Designing a minibinder against a DUF2027 domain

The target is a DUF2027 domain-containing protein from Bacteroidota, possibly a single domain of it.

Target sequence: MIRIQELKAGDFVLAEYEGQQRMGEVTRVDGDQKQVAVETDVQEFWYEPQHLYPIPLSDESLRSLNFEKEEKEDGSVKYKKGSFRLLIAKKDDFSAIEIWYREDKRYQPNVHYIHQLQNHYLQMTKIHLTRDVMV

Starting design: GFIVTHRGVTYRVEPELREGRYGPSVELRLRSPADPNRISAQAAIRRRSGRIEVNVMMEGRARSFDMSDLRDLSDPDLYRAVAERALREVQ

The 91-residue binder lays its strands and loops against the target's strands. At the center, its Gln42 rests on target Phe45 and Trp46 and hydrogen-bonds to the Trp46 backbone. Beside it, binder Ala44 meets target Gln43, and binder Met57 meets target Tyr17 and Phe45. Salt bridges flank this patch, joining binder Glu16 and Glu27 to target Arg28, binder Arg18 to target Glu44, and binder Arg38 to target Glu48.

Every structure and binding outcome here is computed, and none is measured. Each step makes replacements in the binder and is compared with the incumbent, the best design so far.

Step 1. With Pro33 to Glu and Asn55 to Pro, the binder may well bind more avidly, as modelled. Position 33 has no steady contact before or after. Asn55 only grazes target Gln43 and Phe45, whereas proline's ring settles against Gln43, and binder Arg46 gains a hydrogen bond to the target's Val42 backbone. A closer fit is a plausible cause, though neither replacement is tested alone. Both enter the incumbent.

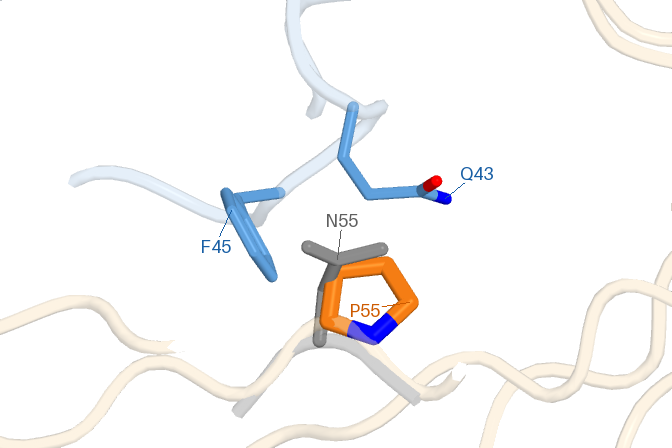
Asn55 to Pro beside target Gln43 and Phe45, with the old side chain gray, the new one orange and target residues blue. Here and below, any dashes link polar atoms that lie close in one sampled model; some don't hold up in repeat predictions, and the text doesn't count them.

Step 2. The variant with Ile39 to Tyr and Ala44 to Ser is predicted to reduce affinity. Tyrosine covers target Gln35 and Trp46 much as isoleucine does, but serine hardly reaches target Gln43, against which alanine sits. Loosening that small contact may be the cost. The incumbent stands.

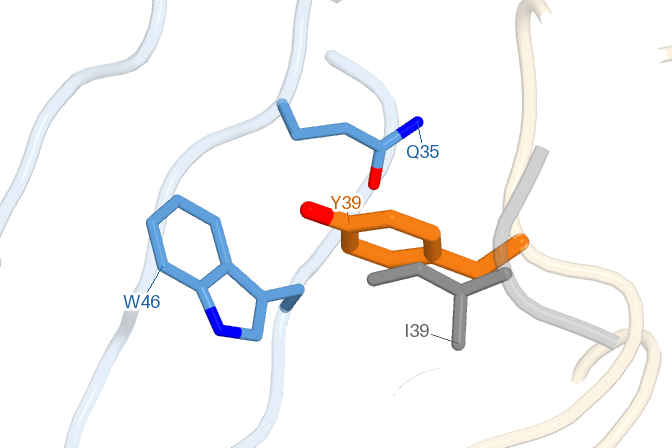
Ile39 to Tyr beside target Gln35 and Trp46.

Step 3. Applied to the incumbent, Gln42 to Trp and Met57 to Phe strongly disfavor predicted binding. No reliable pose emerges, so new contacts cannot be read. Both original side chains are flexible and lie against target Phe45; rigid rings may not fit there, and tryptophan lacks the amide with which glutamine can bond to the target's backbone. Neither is kept.

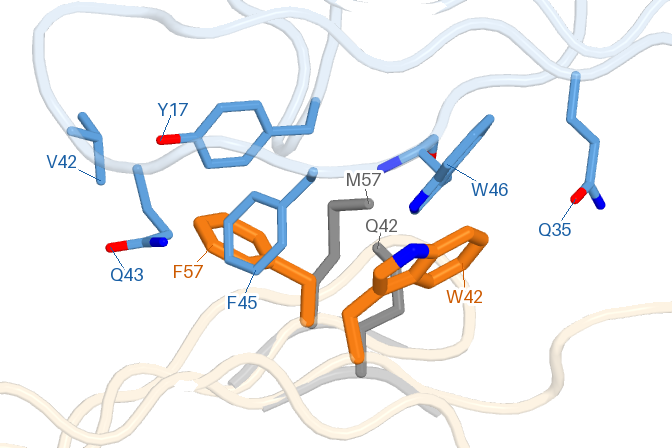
Gln42 to Trp and Met57 to Phe, laid onto the earlier pose, near target Tyr17, Phe45 and Trp46.

Step 4. For this binder, Arg18 to Gln, Gln42 to Arg, Ala44 to Phe and Arg46 to Leu greatly hinder modelled binding. The complex cannot be placed with confidence. The set removes the salt bridge to target Glu44 and the side chains that hydrogen-bond to target Val42, Gln43 and Trp46, while adding bulk beside Gln43. Any of these could matter, and all are discarded.

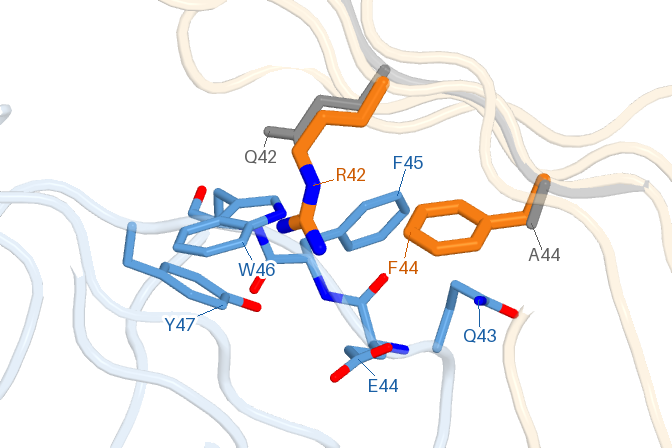
Gln42 to Arg and Ala44 to Phe, laid onto the earlier pose, near target Gln43, Phe45 and Trp46.

Step 5. If the binder receives Gln42 to His and Gly60 to Pro, it is expected to bind far less strongly. Its position on the target becomes uncertain. Histidine may fail to reproduce glutamine's reach to the target's Trp46 backbone. Loop residue Gly60 bonds backbone to backbone with target Glu18, and proline both restricts a loop and lacks an amide hydrogen. The incumbent stays.

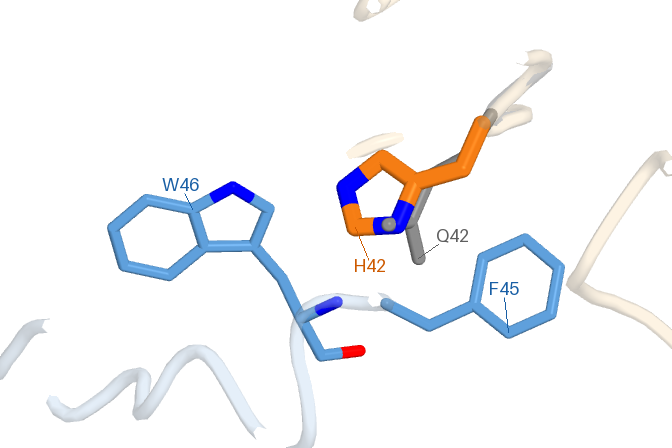
Gln42 to His, laid onto the earlier pose, near target Phe45 and Trp46.

Step 6. With Glu27 to Met and Ala44 to Arg, the binder may well bind much less avidly in the prediction. No dependable pose is found. Methionine cannot keep the salt bridge to target Arg28, and arginine may crowd target Gln43, where only a methyl group sat. The pair is dropped.

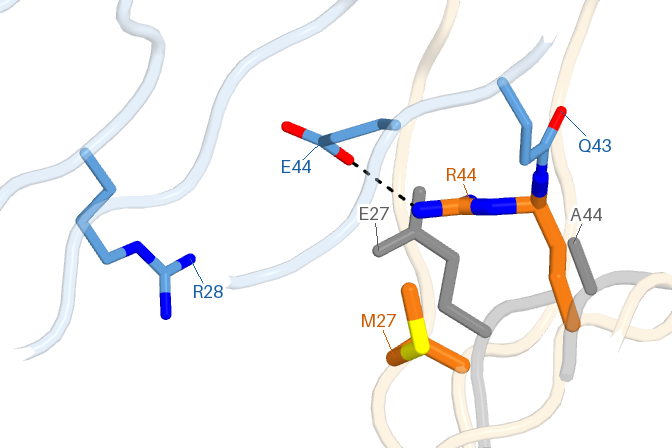
Glu27 to Met and Ala44 to Arg near target Arg28, Gln43 and Glu44.

Step 7. The variant with Arg18 to Phe and Glu59 to Asp has lower computed affinity. Phenylalanine lies on target Glu39 and Glu44, escaping arginine's like-charge approach to target Arg28 but giving up the Glu44 salt bridge. A nonpolar ring may be a poor partner for these carboxylates. Position 59 makes no lasting contact either way, and binder Tyr22, Arg46 and Ala62 lose hydrogen bonds. Nothing is carried forward.

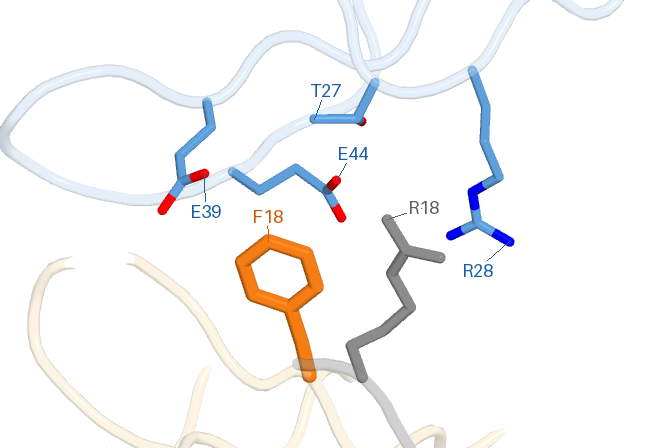
Arg18 to Phe among target Arg28, Glu39 and Glu44.

Step 8. Applied together, Glu16 to Ala, Arg18 to Tyr, Arg29 to Ala and Ala44 to Met heavily disfavor binding in the model. No trustworthy pose remains. Salt bridges to target Arg28 and Glu44 are forfeited, as is the side chain at 29 that rests on target Trp46, and position 44 again grows. The blame cannot be divided, and the incumbent holds.

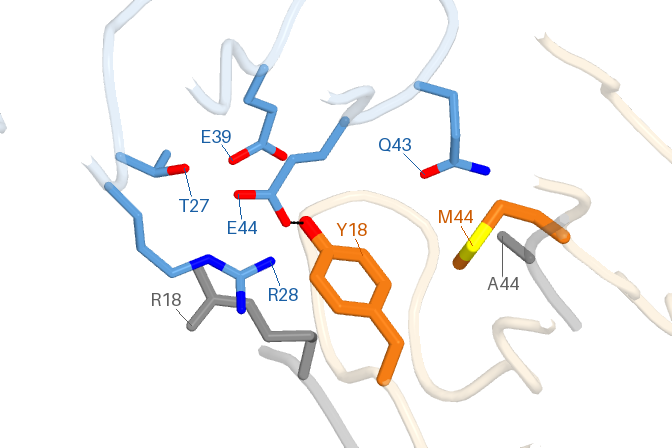
Arg18 to Tyr and Ala44 to Met near target Arg28, Glu39, Gln43 and Glu44.

Step 9. For this binder, Tyr22 to Leu and Arg31 to Lys are predicted to be roughly binding-neutral. Loop residue 22 trades a hydrogen bond to the target's Asp41 backbone for nonpolar contact with target Val42, perhaps an even exchange. Lysine preserves arginine's hydrogen bond to target Gln33. The incumbent is retained.

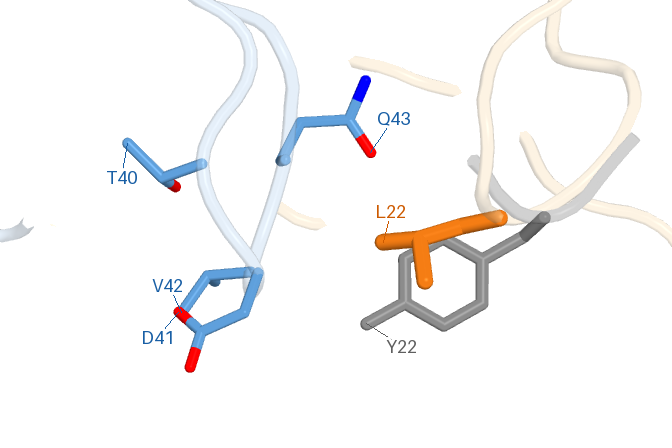
Tyr22 to Leu beside target Asp41 and Val42.

Step 10. Given Ile39 to Leu and Arg46 to Gln, the binder is expected to bind less strongly. Leucine keeps target Gln35 and adds a backbone hydrogen bond to target Glu48, but leaves the Trp46 ring. The shorter glutamine merely brushes target Gln43, losing arginine's bonds to it and to the Val42 backbone. Either loss could explain the result, and neither replacement stays.

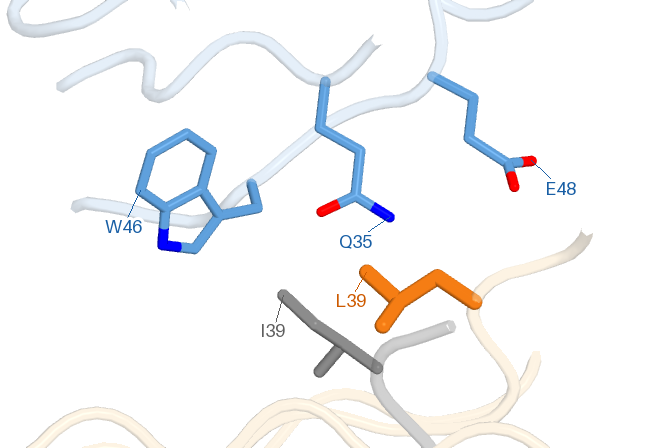
Ile39 to Leu near target Gln35, Trp46 and Glu48.

Step 11. With Gly20 to Tyr and Met57 to Trp, the modelled binder may well bind far less avidly. It has no well-defined pose. Gly20 only skims target Glu39, but its loop may need glycine's flexibility. As in step 3, a ring at 57 may fit between target Tyr17 and Phe45 less well than pliable methionine. Both are set aside.

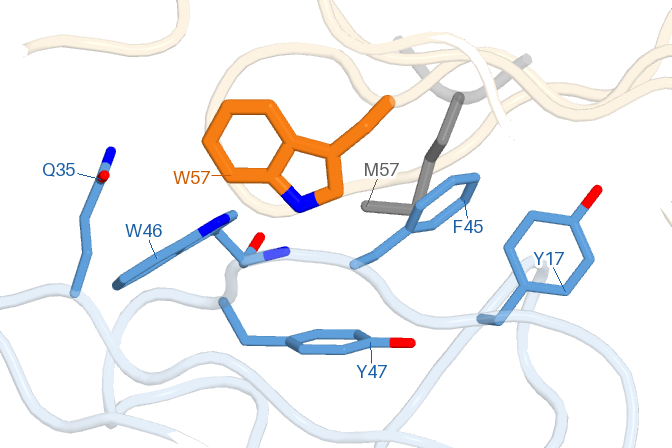
Met57 to Trp near target Tyr17, Phe45 and Tyr47.

Step 12. The variant with Arg18 to Tyr and Leu30 to Phe is predicted to enhance affinity. Like phenylalanine in step 7, tyrosine gives up the salt bridge, avoids target Arg28 and lies on target Glu39 and Glu44, but it also hydrogen-bonds to Glu39. Binder Tyr22 now spreads over target Glu39 and Thr40. The hydroxyl at 18 may make the difference, in which case step 8 presumably suffers from its other replacements. Position 30, though without steady contact, could also contribute. This becomes the incumbent.

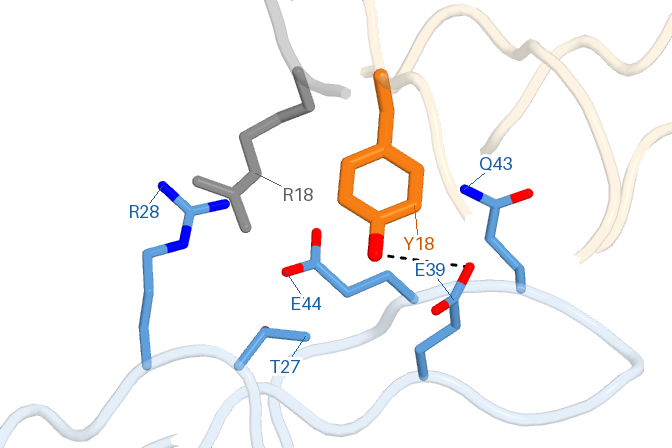
Arg18 to Tyr among target Arg28, Glu39 and Glu44.

Step 13. Applied to this incumbent, Tyr18 to Phe, Arg21 to Lys, Tyr22 to Leu and Ala44 to Ser sharply disfavor predicted binding. Positions 18 and 21 lose their hydrogen bonds to target Glu39, and leucine shifts from target Glu39 and Thr40 toward Val42. Serine gains a bond to target Gln43, evidently too little to compensate. Since leucine at 22 is tolerated in step 9, the combined retreat from Glu39 seems a likelier cause than that replacement alone. None is adopted.

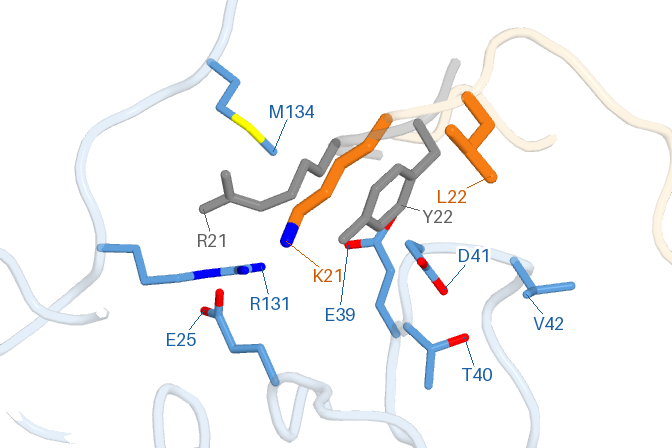
Arg21 to Lys and Tyr22 to Leu near target Glu39, Asp41, Val42 and Arg131.

Step 14. For this binder, Ala44 to Glu and Arg46 to Pro severely hinder computed binding. Glutamate stays against target Gln43 and bonds to the target's Glu44 backbone, but brings negative charge to an acidic surface. Proline abandons arginine's bonds to the backbone of target Asp41 and Val42, and may distort its own strand. Binder Ser25 and Glu27 also let go of Gln43. The incumbent remains.

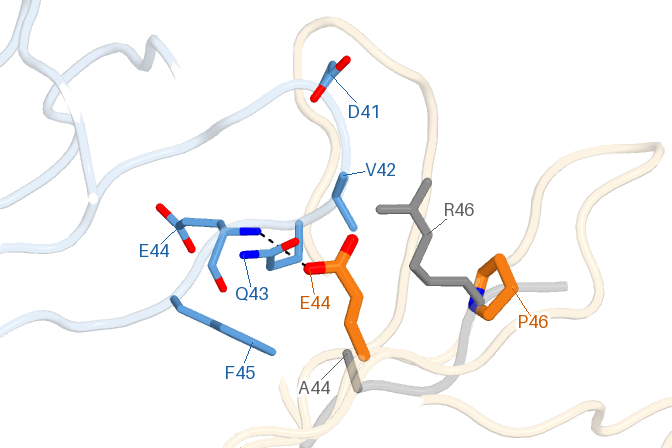
Ala44 to Glu and Arg46 to Pro near target Asp41, Val42, Gln43 and Glu44.

Step 15. If the binder takes Arg63 to Tyr and Ser64 to Ala, it is predicted to bind less strongly. Both original residues hydrogen-bond to target Tyr17, Arg63 through its backbone. Tyrosine makes only glancing contact with target Tyr17 and Glu18, and alanine, lacking a hydroxyl, makes none that persists. This edge of the interface probably loosens, and the pair is not kept.

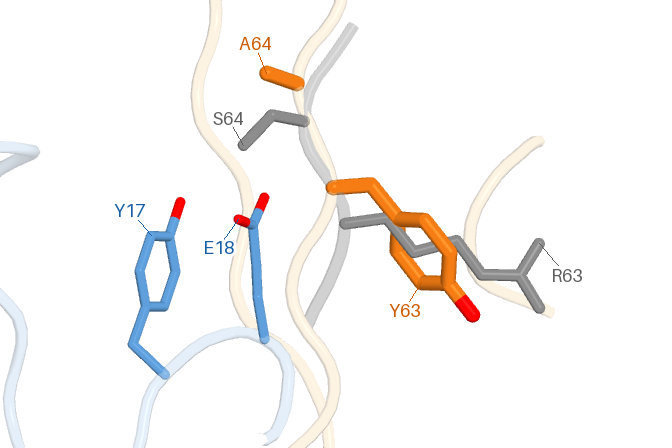
Arg63 to Tyr and Ser64 to Ala beside target Tyr17 and Glu18.

Step 16. With Tyr22 to Arg and Glu27 to Asn, the binder may well bind much less avidly, by prediction. Arginine replaces the ring's broad packing with a salt bridge to target Glu39 and bonds to the backbone of target Thr40 and Asp41, still touching Asp41. Asparagine keeps the bond to target Gln43 and sheds both packing and like-charge proximity with target Glu44. Binder Arg38 loses its hold on target Gln33 and Gln35, but the contacts do not explain so large a fall. The incumbent is unchanged.

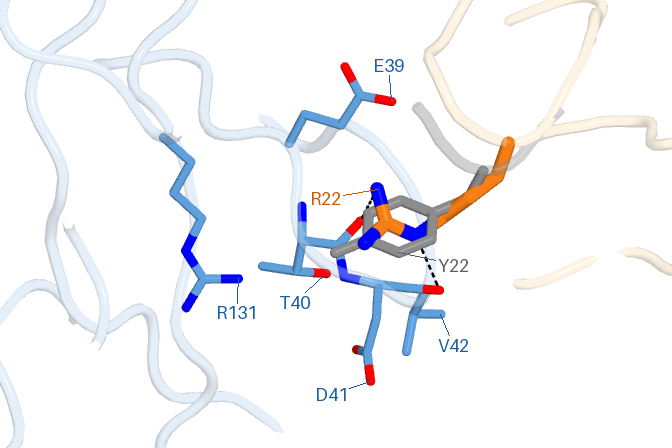
Tyr22 to Arg near target Glu39, Thr40 and Asp41.

Step 17. The variant with Glu19 to Arg, Asn37 to Trp, Ser40 to Thr and Val56 to Ala has higher predicted affinity. Positions 19 and 40 stay clear of the target, 37 still just grazes target Gln33, and 56 keeps its backbone bond to target Tyr17. Binder Ser64 gains a backbone bond to target Glu18, while binder Arg46 loses one to Asp41. These shifts give no clear reason for the gain. All four replacements join the incumbent.

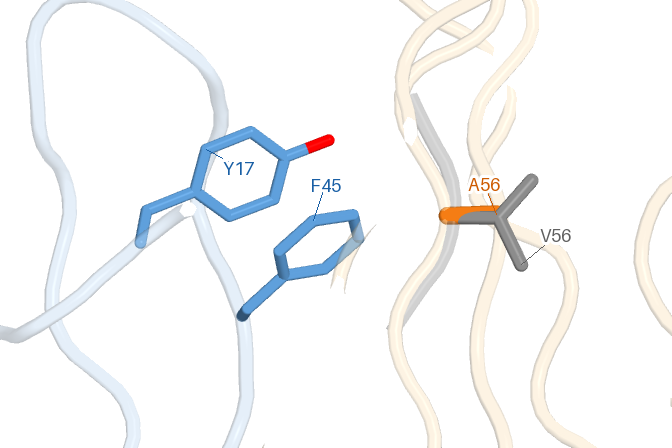
Val56 to Ala near target Tyr17 and Phe45.

Step 18. Applied to the incumbent, Arg38 to Gln and Arg63 to Val strongly disfavor modelled binding. The pose is no longer reliable. Glutamine cannot form the salt bridge to target Glu48, and valine might disturb the backbone bond from 63 to target Tyr17. Losing positive charge may also hurt against this acidic face. Neither is retained.

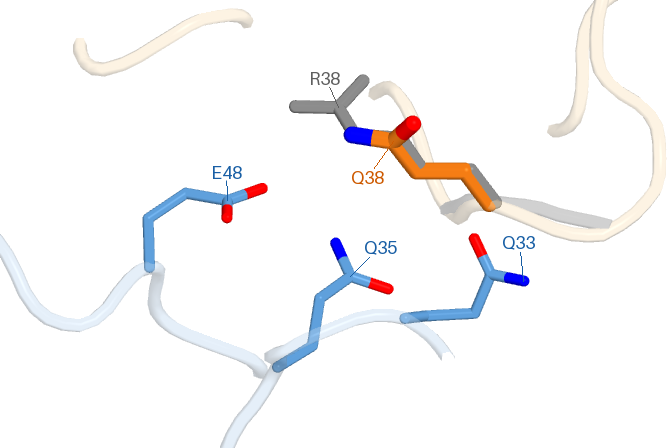
Arg38 to Gln, laid onto the earlier pose, near target Gln33, Gln35 and Glu48.

The best design is that of step 17, which also carries the replacements of steps 1 and 12. It has a confidently modelled interface and is predicted to bind far better than the start.

Final design: GFIVTHRGVTYRVEPELYRGRYGPSVELRFRSEADPWRITAQAAIRRRSGRIEVPAMMEGRARSFDMSDLRDLSDPDLYRAVAERALREVQ

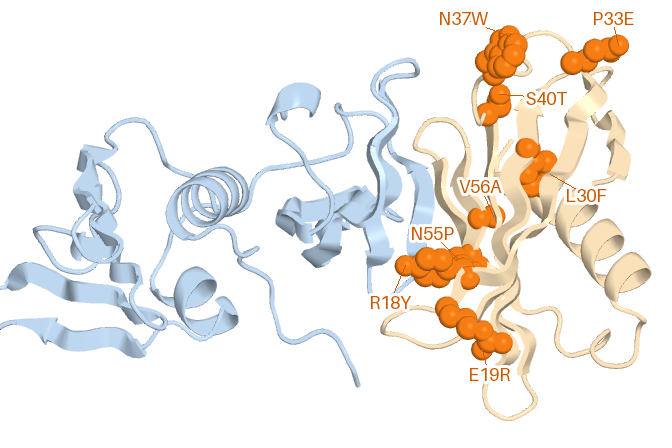
The final complex, with the target pale blue, the binder pale orange and side chains that differ from the start as orange spheres.

What does this target want? Since replacements always come in groups, preferences at single positions are inferences. Over target Tyr17, Phe45 and Trp46, the predictions favor flexible side chains of moderate size: binder Gln42, with its hydrogen-bonding amide, and Met57, with Ile39 covering Trp46. Against target Gln43 they favor compact Ala44 and Pro55.

Around the acidic stretch from target Glu39 to Glu44, they favor binder Tyr18, which both packs and donates a hydrogen bond, Tyr22 for broad contact, and Arg46 to reach the target's backbone. At the edges they favor binder Arg38 opposite target Glu48, and Arg63 and Ser64 bonding to target Tyr17.

The predictions argue against rings at binder positions 42 and 57, anything larger than alanine at 44, phenylalanine at 18, and shortening the arginines at 38 and 46.